Substitutions in a nanobody directed against a bacterial FtrD-like protein

The target was the bacterial membrane iron-sulfur containing protein FtrD-like domain-containing protein.

Target sequence, possibly a single domain: MLFLILIPLSAISAQKKESKETVGKSDVISYPVSDFKDGKAKFYAYESNGVKIKYFILKSSDGVIRAAFDACDVCFKHKQGYYQEGDQMVCRRCGQKFPSSKVNEVKGGCNPAPLNRKIEGNKVIINKSDILEGEFYFSQ

Starting nanobody, numbered sequentially rather than by an antibody scheme: QVQLVESGGALVQPGGSLRLSCAASGFTVGSYNMRWYRQAPGKEREWVAGMKKNSDLTSYEDSVKGRFTISRDDARNTVYLQMNSLKPEDTAVYYCNVVIGRDYWGQGTQVTVSS

In silico complex, binder last:
Amino acid sequence: MLFLILIPLSAISAQKKESKETVGKSDVISYPVSDFKDGKAKFYAYESNGVKIKYFILKSSDGVIRAAFDACDVCFKHKQGYYQEGDQMVCRRCGQKFPSSKVNEVKGGCNPAPLNRKIEGNKVIINKSDILEGEFYFSQ
Amino acid sequence: QVQLVESGGALVQPGGSLRLSCAASGFTVGSYNMRWYRQAPGKEREWVAGMKKNSDLTSYEDSVKGRFTISRDDARNTVYLQMNSLKPEDTAVYYCNVVIGRDYWGQGTQVTVSS
Repeated sequence: MLFLILIPLSAISAQKKESKETVGKSDVISYPVSDFKDGKAKFYAYESNGVKIKYFILKSSDGVIRAAFDACDVCFKHKQGYYQEGDQMVCRRCGQKFPSSKVNEVKGGCNPAPLNRKIEGNKVIINKSDILEGEFYFSQ
Repeated sequence: QVQLVESGGALVQPGGSLRLSCAASGFTVGSYNMRWYRQAPGKEREWVAGMKKNSDLTSYEDSVKGRFTISRDDARNTVYLQMNSLKPEDTAVYYCNVVIGRDYWGQGTQVTVSS
């Protein structure tokens, strides 16, 4: 639980103190690619401004590492998210099934909302700013 | 360069209404998720309402649902919070927020609901 103290209460002060802002590792969250070898979706949470933003990462059947928020545009208000059934992600609210290979490829409706990710060497890299864009889905 | 300026806070009686404004510069409000937060004395800052980028999709904290409405005016590059049926519990400093690489906040505007 890293550093609640650093961020939300001092946004203007932090902005004025950004005199040497270099993109550092603290601007990202990384995961070993090996965490996803088994094809099982792994679920994570990032806490910011009192909101727990939930997302998942998986290696789809086509071998691609994919990430999405545990929410969609239609069902997010029910706060139920997704579970994995074989090679598909299933919305707990509406029951629709989405092939894992379409995560990140299709957006809108009950598709899991895309979360940008990048592979660098043996690591999956996610920008914290991209995670924070999902706050919309998880704000209470 | 990114800047948010809230205005419209005032002292109002219970049951009254206020409209807060968040004037934005350095970015286009419709292109980013826009949020209102509030912070009461001695409490943590809490999320109040949000509007999703490139859409009219909105979401509200349970205690304000049905009473508060977030909206935006793209021509004025401004986000609003219409607050109706105000209660003493709504007393707080209200902040506008956007994330563009990192969080940006305005200075806040004080809303006081008191008889």

All structures and outcomes described here came from computational prediction, and none from measurement.

For the first mutant, N33K in CDR1, the interface was predicted to be weaker than that of the starting design, which remained the template. N33 had formed a hydrogen bond to the backbone of target E133, and with lysine the nanobody could not be placed reliably. The longer side chain may have been unable to serve so close a partner.

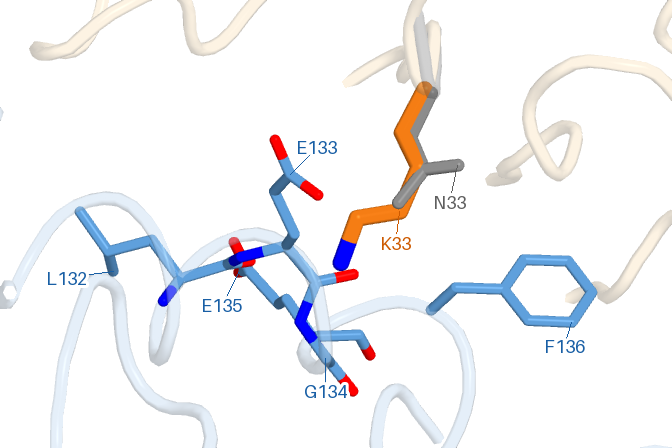
N33K laid onto the earlier design's pose near target L132, E133 and E135, with the old side chain gray, the new one orange and target residues blue. The close-ups each come from a single predicted structure, whose polar contacts are dashed; some don't hold up in repeat predictions, and the text doesn't count them.

The outcome of L57H, in CDR2, was a predicted loss of binding. Leucine had rested against target D73, F76 and F136, whereas the mutant gave no dependable complex. The more polar histidine was probably a poorer partner for the phenylalanine rings.

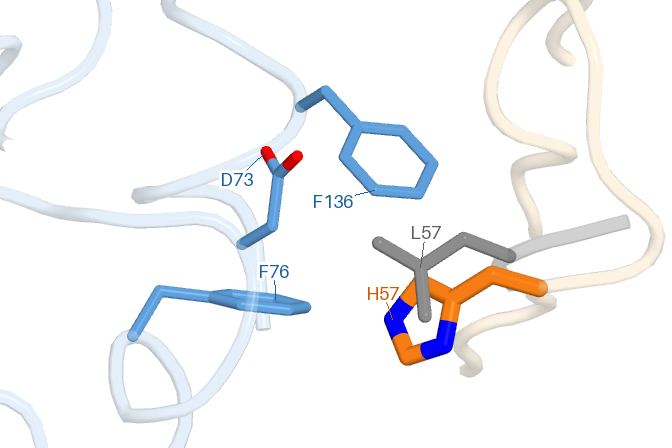
L57H with target D73, F76 and F136.

Carrying K52S/L57R in CDR2, the nanobody was expected to bind more weakly than the template. K52 had lain against target D73, F136 and Y137, beside the patch covered by L57. No binding mode could be assigned with confidence, so the effect of shortening the lysine could not be separated from that of placing a charge near the aromatic rings.

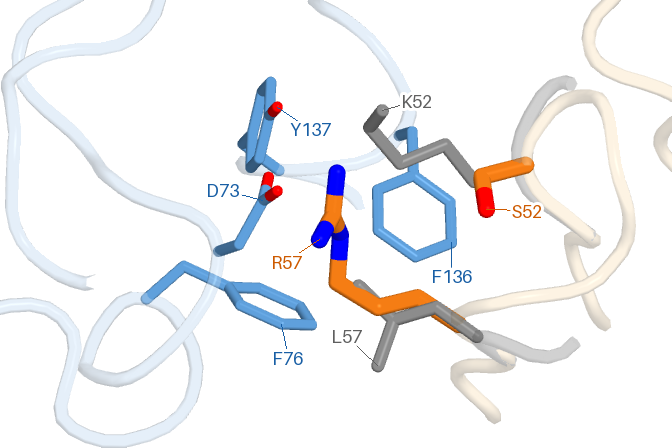
K52S/L57R laid onto the earlier design's pose, with target D73, F76, F136 and Y137.

For the N33R/K53S mutant, the modelled interface was also weaker. The substitutions replaced both the CDR1 asparagine bonded to the backbone of target E133 and the CDR2 lysine paired with its carboxylate. A lost hold on E133 was a plausible cause, although there was no trustworthy structure to confirm it.

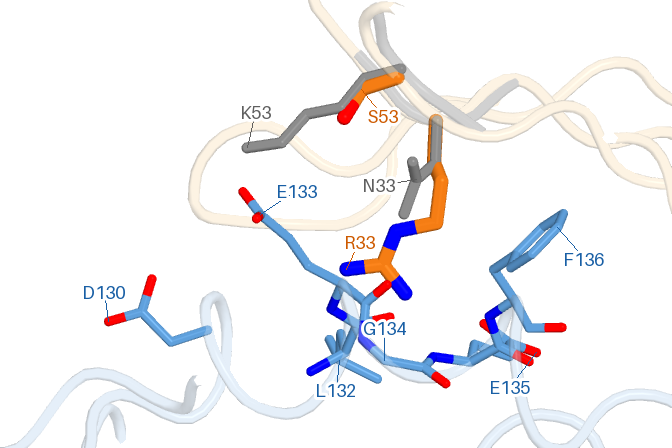
N33R/K53S laid onto the earlier design's pose, with target D130, L132, E133 and E135.

The outcome of R35I, in CDR1, was a large gain in predicted binding, and this mutant became the template. Arginine had lain against target E135, formed a salt bridge with it and donated a hydrogen bond to the backbone of target L132. Isoleucine kept only the packing against E135. Elsewhere, binder W47 gained contact with target V51 and a hydrogen bond to the E135 backbone, and binder D103 bonded to target N49, while binder K52 lost contact with target Y137. The compact, nonpolar side chain may have let its neighbours settle closer to the target, outweighing a salt bridge whose partners are costly to strip of water.

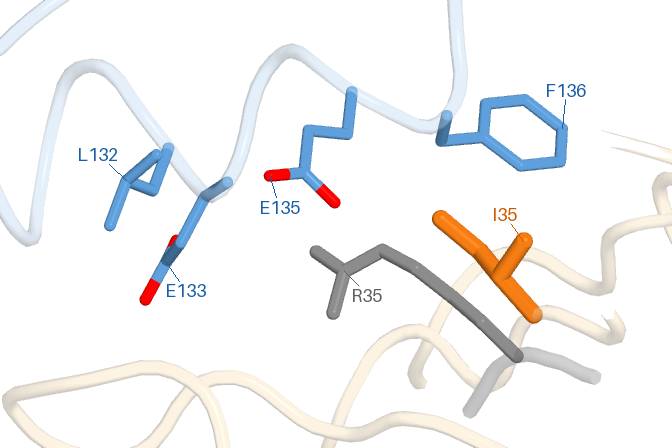
R35I with target L132, E133, E135 and F136.

Carrying S59N/G101D, the nanobody was predicted to bind more strongly, and both substitutions entered the template. In CDR2, N59 preserved the serine's contacts with target F76 and F136 and added hydrogen bonds to the F136 backbone and to target S139. In CDR3, residue 101 only grazed target S129 before and after, although binder V99 now packed against that serine. The new bonds suggested that the asparagine mattered more, but this mutant alone could not establish it.

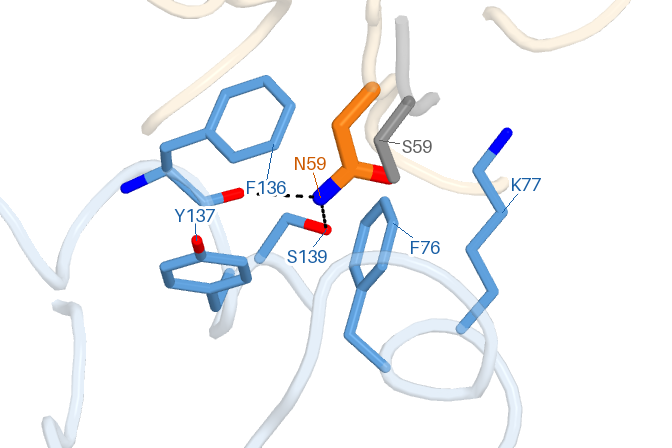
S59N with target F76, F136 and S139.

For the T58K mutant, computed binding was essentially unchanged, and the substitution was not retained. Threonine and lysine alike made only glancing contact with target F76, K77 and F136. Although it lay between two interface residues of CDR2, this side chain appeared to contribute little.

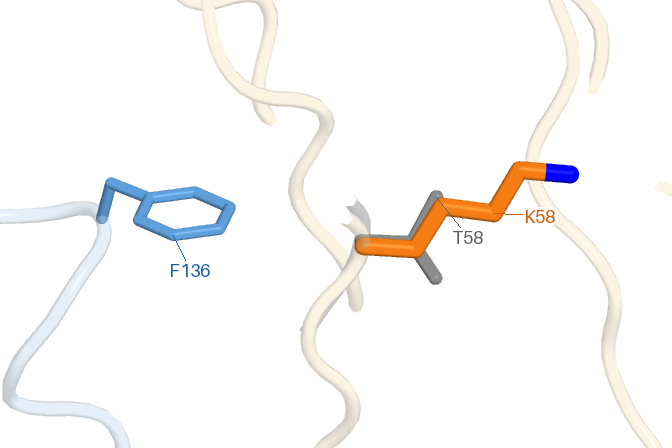
T58K with target F136.

The outcome of N59H was a loss of predicted binding. Histidine maintained the packing against target F76 and F136 and the bond to target S139, and it also reached target K77. However, the hydrogen bond to the F136 backbone disappeared, suggesting that a well-placed amide was worth more than the additional surface of a ring.

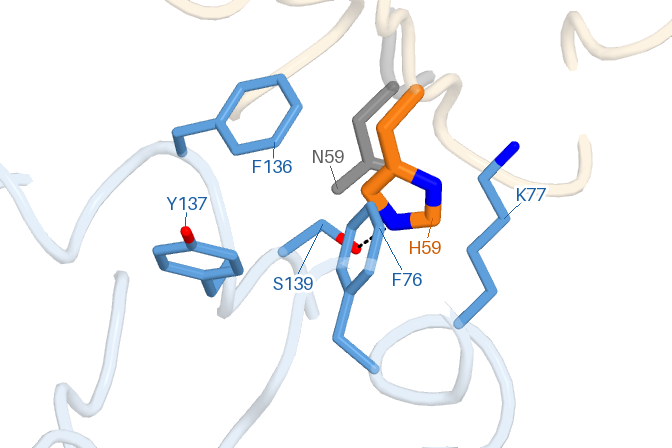
N59H with target F76, K77, F136 and S139.

Carrying the reversion N59S, the nanobody was expected to be a weaker binder than the template. Serine still touched target F76 and F136 but bonded to neither the F136 backbone nor target S139, presumably because it was too short. Since binder D101 stayed in place, this comparison isolated the benefit of asparagine at position 59.

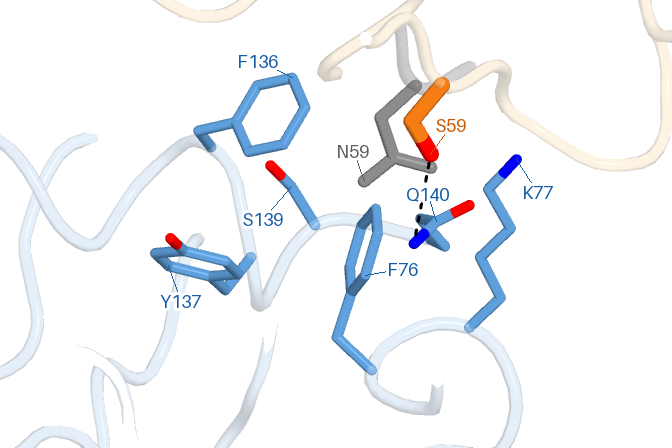
N59S with target F76, F136, S139 and Q140.

For the I35V mutant, the interface was modelled as weaker. Valine, one carbon smaller, failed to sustain the isoleucine's contact with target E135, and binder W47 lost its hydrogen bond to the backbone of that residue. An unfavorable approach of binder D103 to E135 also vanished, evidently without compensating. Position 35 therefore seemed to need enough bulk to reach the target.

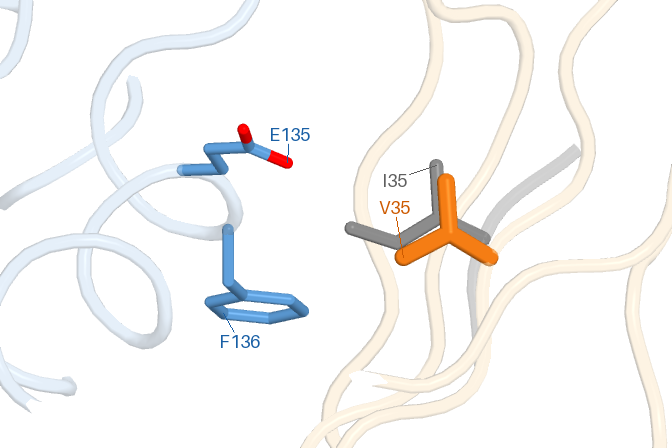
I35V with target E135 and F136.

The outcome of N59L was a large loss of computed binding. Leucine, similar in size to asparagine, still lay against target F76 and F136, but its side chain could not bond to the F136 backbone or to target S139. The wider interface shifted as well. Binder N33 exchanged its bond to the target E133 backbone for contact with F136, and binder Y37 exchanged contact with target N49 for a bond to S139. Binder K52 gained a bond to target Y137, while binder W47 left target V51. The amide may thus have helped to align the whole nanobody.

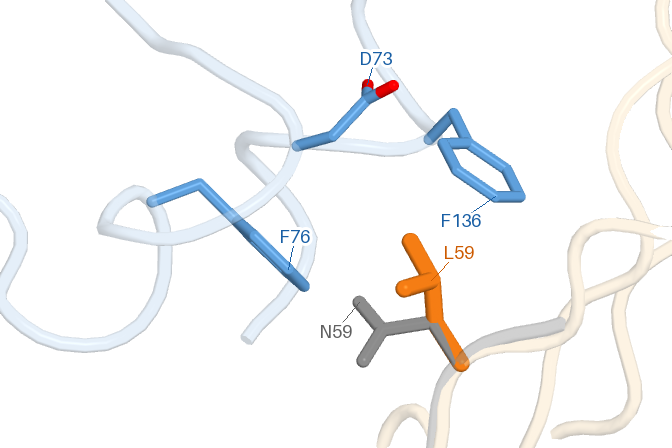
N59L with the old binder laid onto the new pose, beside target D73, F76 and F136.

Carrying L57R without an accompanying change at K52, the nanobody was predicted to bind far more weakly than the template. Where leucine had covered target D73, F76 and F136, arginine yielded no credible arrangement of the complex, despite its potential to pair with D73. Together with L57H, this suggested that the site favored a nonpolar side chain.

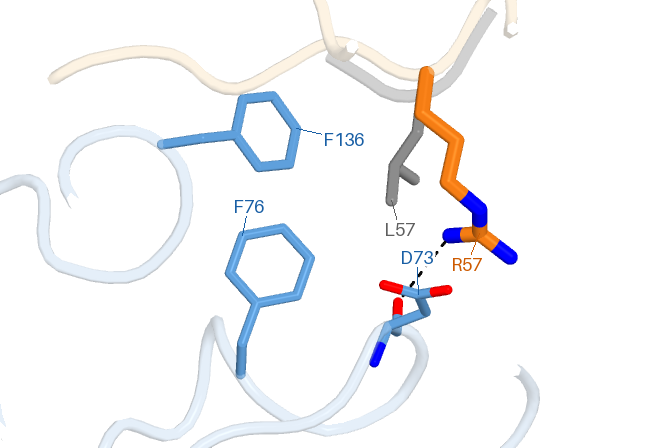
L57R with target D73, F76 and F136.

For the D103R mutant, in CDR3, the predicted interface was stronger, and it became the new template. Aspartate had placed a negative charge close to target E135. Arginine instead formed a salt bridge with E135, made a hydrogen bond to target S48 and lay along target L132. The reversal probably turned repulsion into attraction, with the longer side chain supplying additional packing.

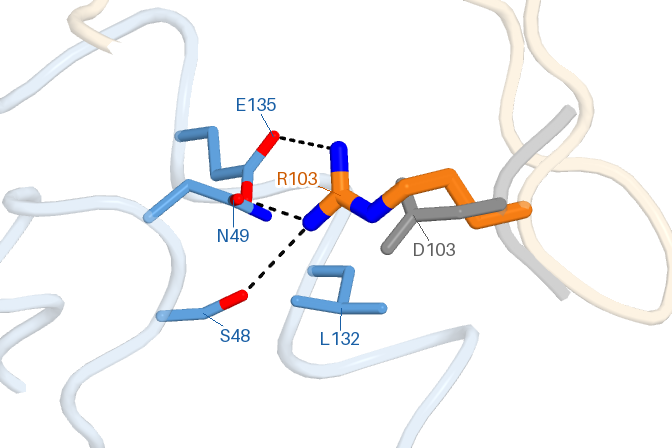
D103R with target S48, N49, L132 and E135.

The outcome of N59I/V99K was a large predicted loss of binding, with no reliably modelled complex. The substitutions removed the amide bonded to target F136 and S139, along with the CDR3 valine resting against target S129 and L132. Either the missing hydrogen bonds or the new charge beside a leucine could have been responsible.

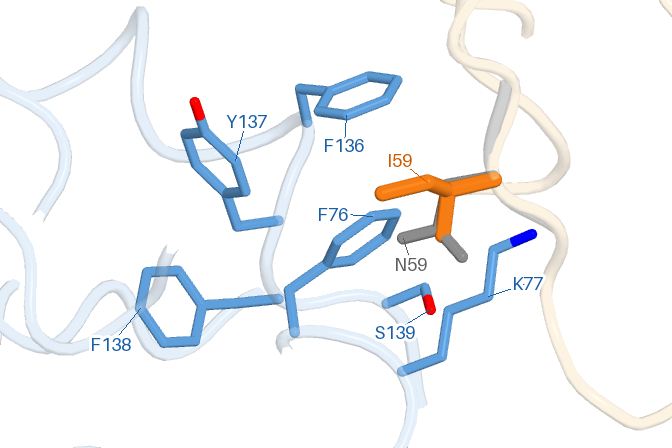
N59I laid onto the earlier design's pose, with target F76, F136 and S139.

Carrying G50K in CDR2, the nanobody was expected to be a much weaker binder. Glycine had scarcely reached target F136, whereas lysine packed against it and bonded to the backbones of target E135, F136 and F138. At the same time, binder I35 lost contact with E135, and binder W47 lost both its bond to the E135 backbone and its packing against F136. The space left by glycine was probably needed for these neighbours to seat properly.

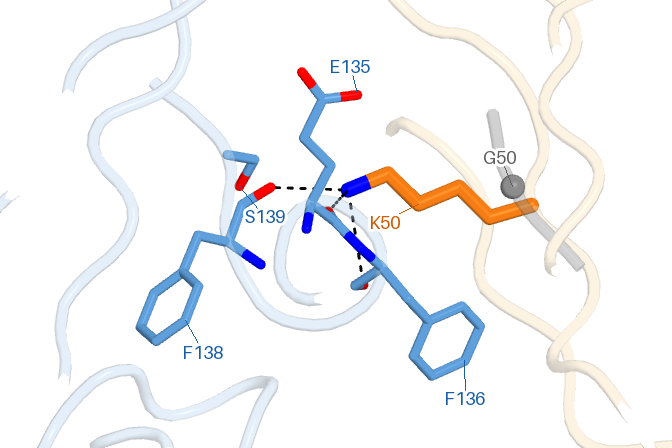
G50K with target E135, F136, F138 and S139.

For the V99D mutant, the computed interface was far weaker. The valine's packing against target S129 and L132 dwindled to marginal contact. Binder I35 parted from target E135, and binder W47, although now lying against E135, lost its bond to that backbone and its contact with target F136. A carboxylate probably suited the nonpolar L132 poorly, particularly on an already acidic stretch of the target.

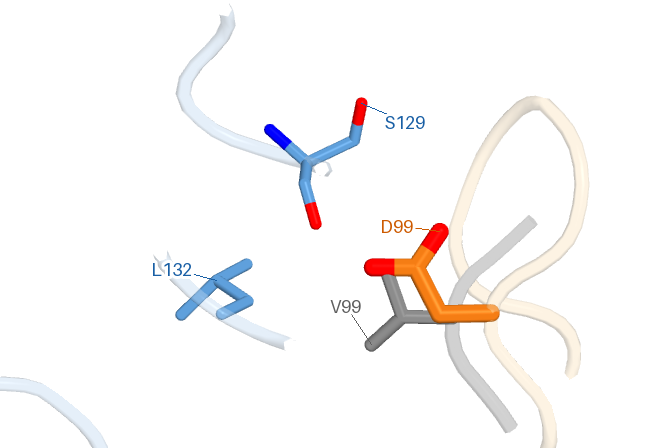
V99D with target S129 and L132.

The outcome of K53P was a large fall in predicted binding. The salt bridge to target E133 disappeared, and proline made no persistent contact. Binder K52 traded packing against target D73 for a bond to target Y137, and binder K65 approached the similarly charged target K77. Target E135 also lost its packing with binder I35 and its backbone bond to binder W47. Proline may have distorted CDR2 in addition to removing a useful charge.

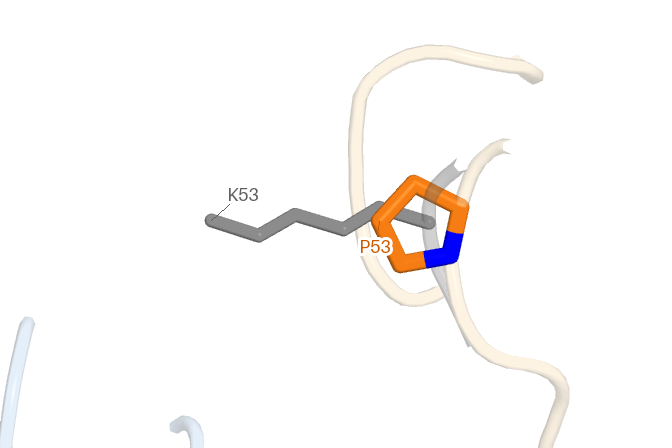
K53P with the old binder laid onto the new pose and no target residue close enough to be drawn.

Carrying I100L in CDR3, the nanobody was predicted to bind no differently from the template, which was kept. Both isomers merely brushed target S129, so the altered branching probably had little to act upon.

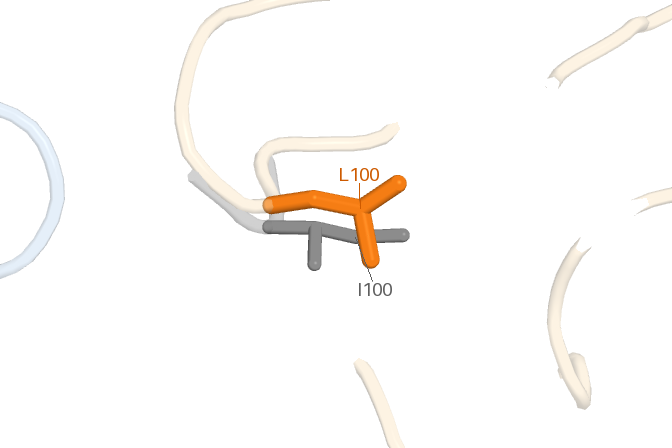
I100L, with no target residue near enough to be shown.

The best design overall was R35I/S59N/G101D/D103R, which had a confidently modelled interface and was predicted to bind far better than the starting nanobody.

Final sequence: QVQLVESGGALVQPGGSLRLSCAASGFTVGSYNMIWYRQAPGKEREWVAGMKKNSDLTNYEDSVKGRFTISRDDARNTVYLQMNSLKPEDTAVYYCNVVIDRRYWGQGTQVTVSS

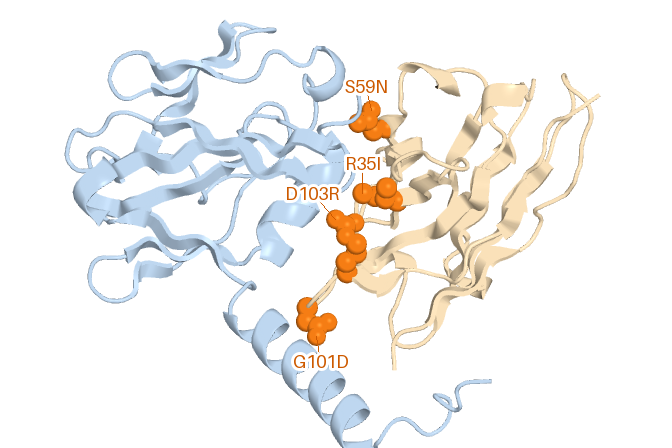
The whole final complex, with the target pale blue, the binder pale orange and the side chains that differ from the start as orange spheres.

Taken together, the predictions favored a binder that covered target F76 and F136 while complementing the acidic target residues D73, E133 and E135. At the aromatic patch, they favored a nonpolar leucine at binder position 57 and an asparagine at 59 able to bond to the F136 backbone and target S139. The acids were met by salt bridges from binder K52, K53 and R103, respectively, with the short amide of binder N33 holding the E133 backbone. Binder position 35 did best with isoleucine, position 99 with valine and position 50 with glycine. The framework also contributed contacts, although these were not tested by substitution: binder W47 with target V51, E135, F136 and S139, binder Y37 and W105 with target N49, and binder D62 with target K79 and Q140.

The predictions disfavored long basic side chains at binder positions 33, 35, 50 and 57, so positive charge appeared useful only where it fitted. They also disfavored aspartate at 99 or 103, proline at 53, histidine at 57, valine at 35 and every tested replacement of N59, while the changes at 58 and 100 made little difference. Above all, they favored new contacts that left binder I35 and W47 seated against the target around E135.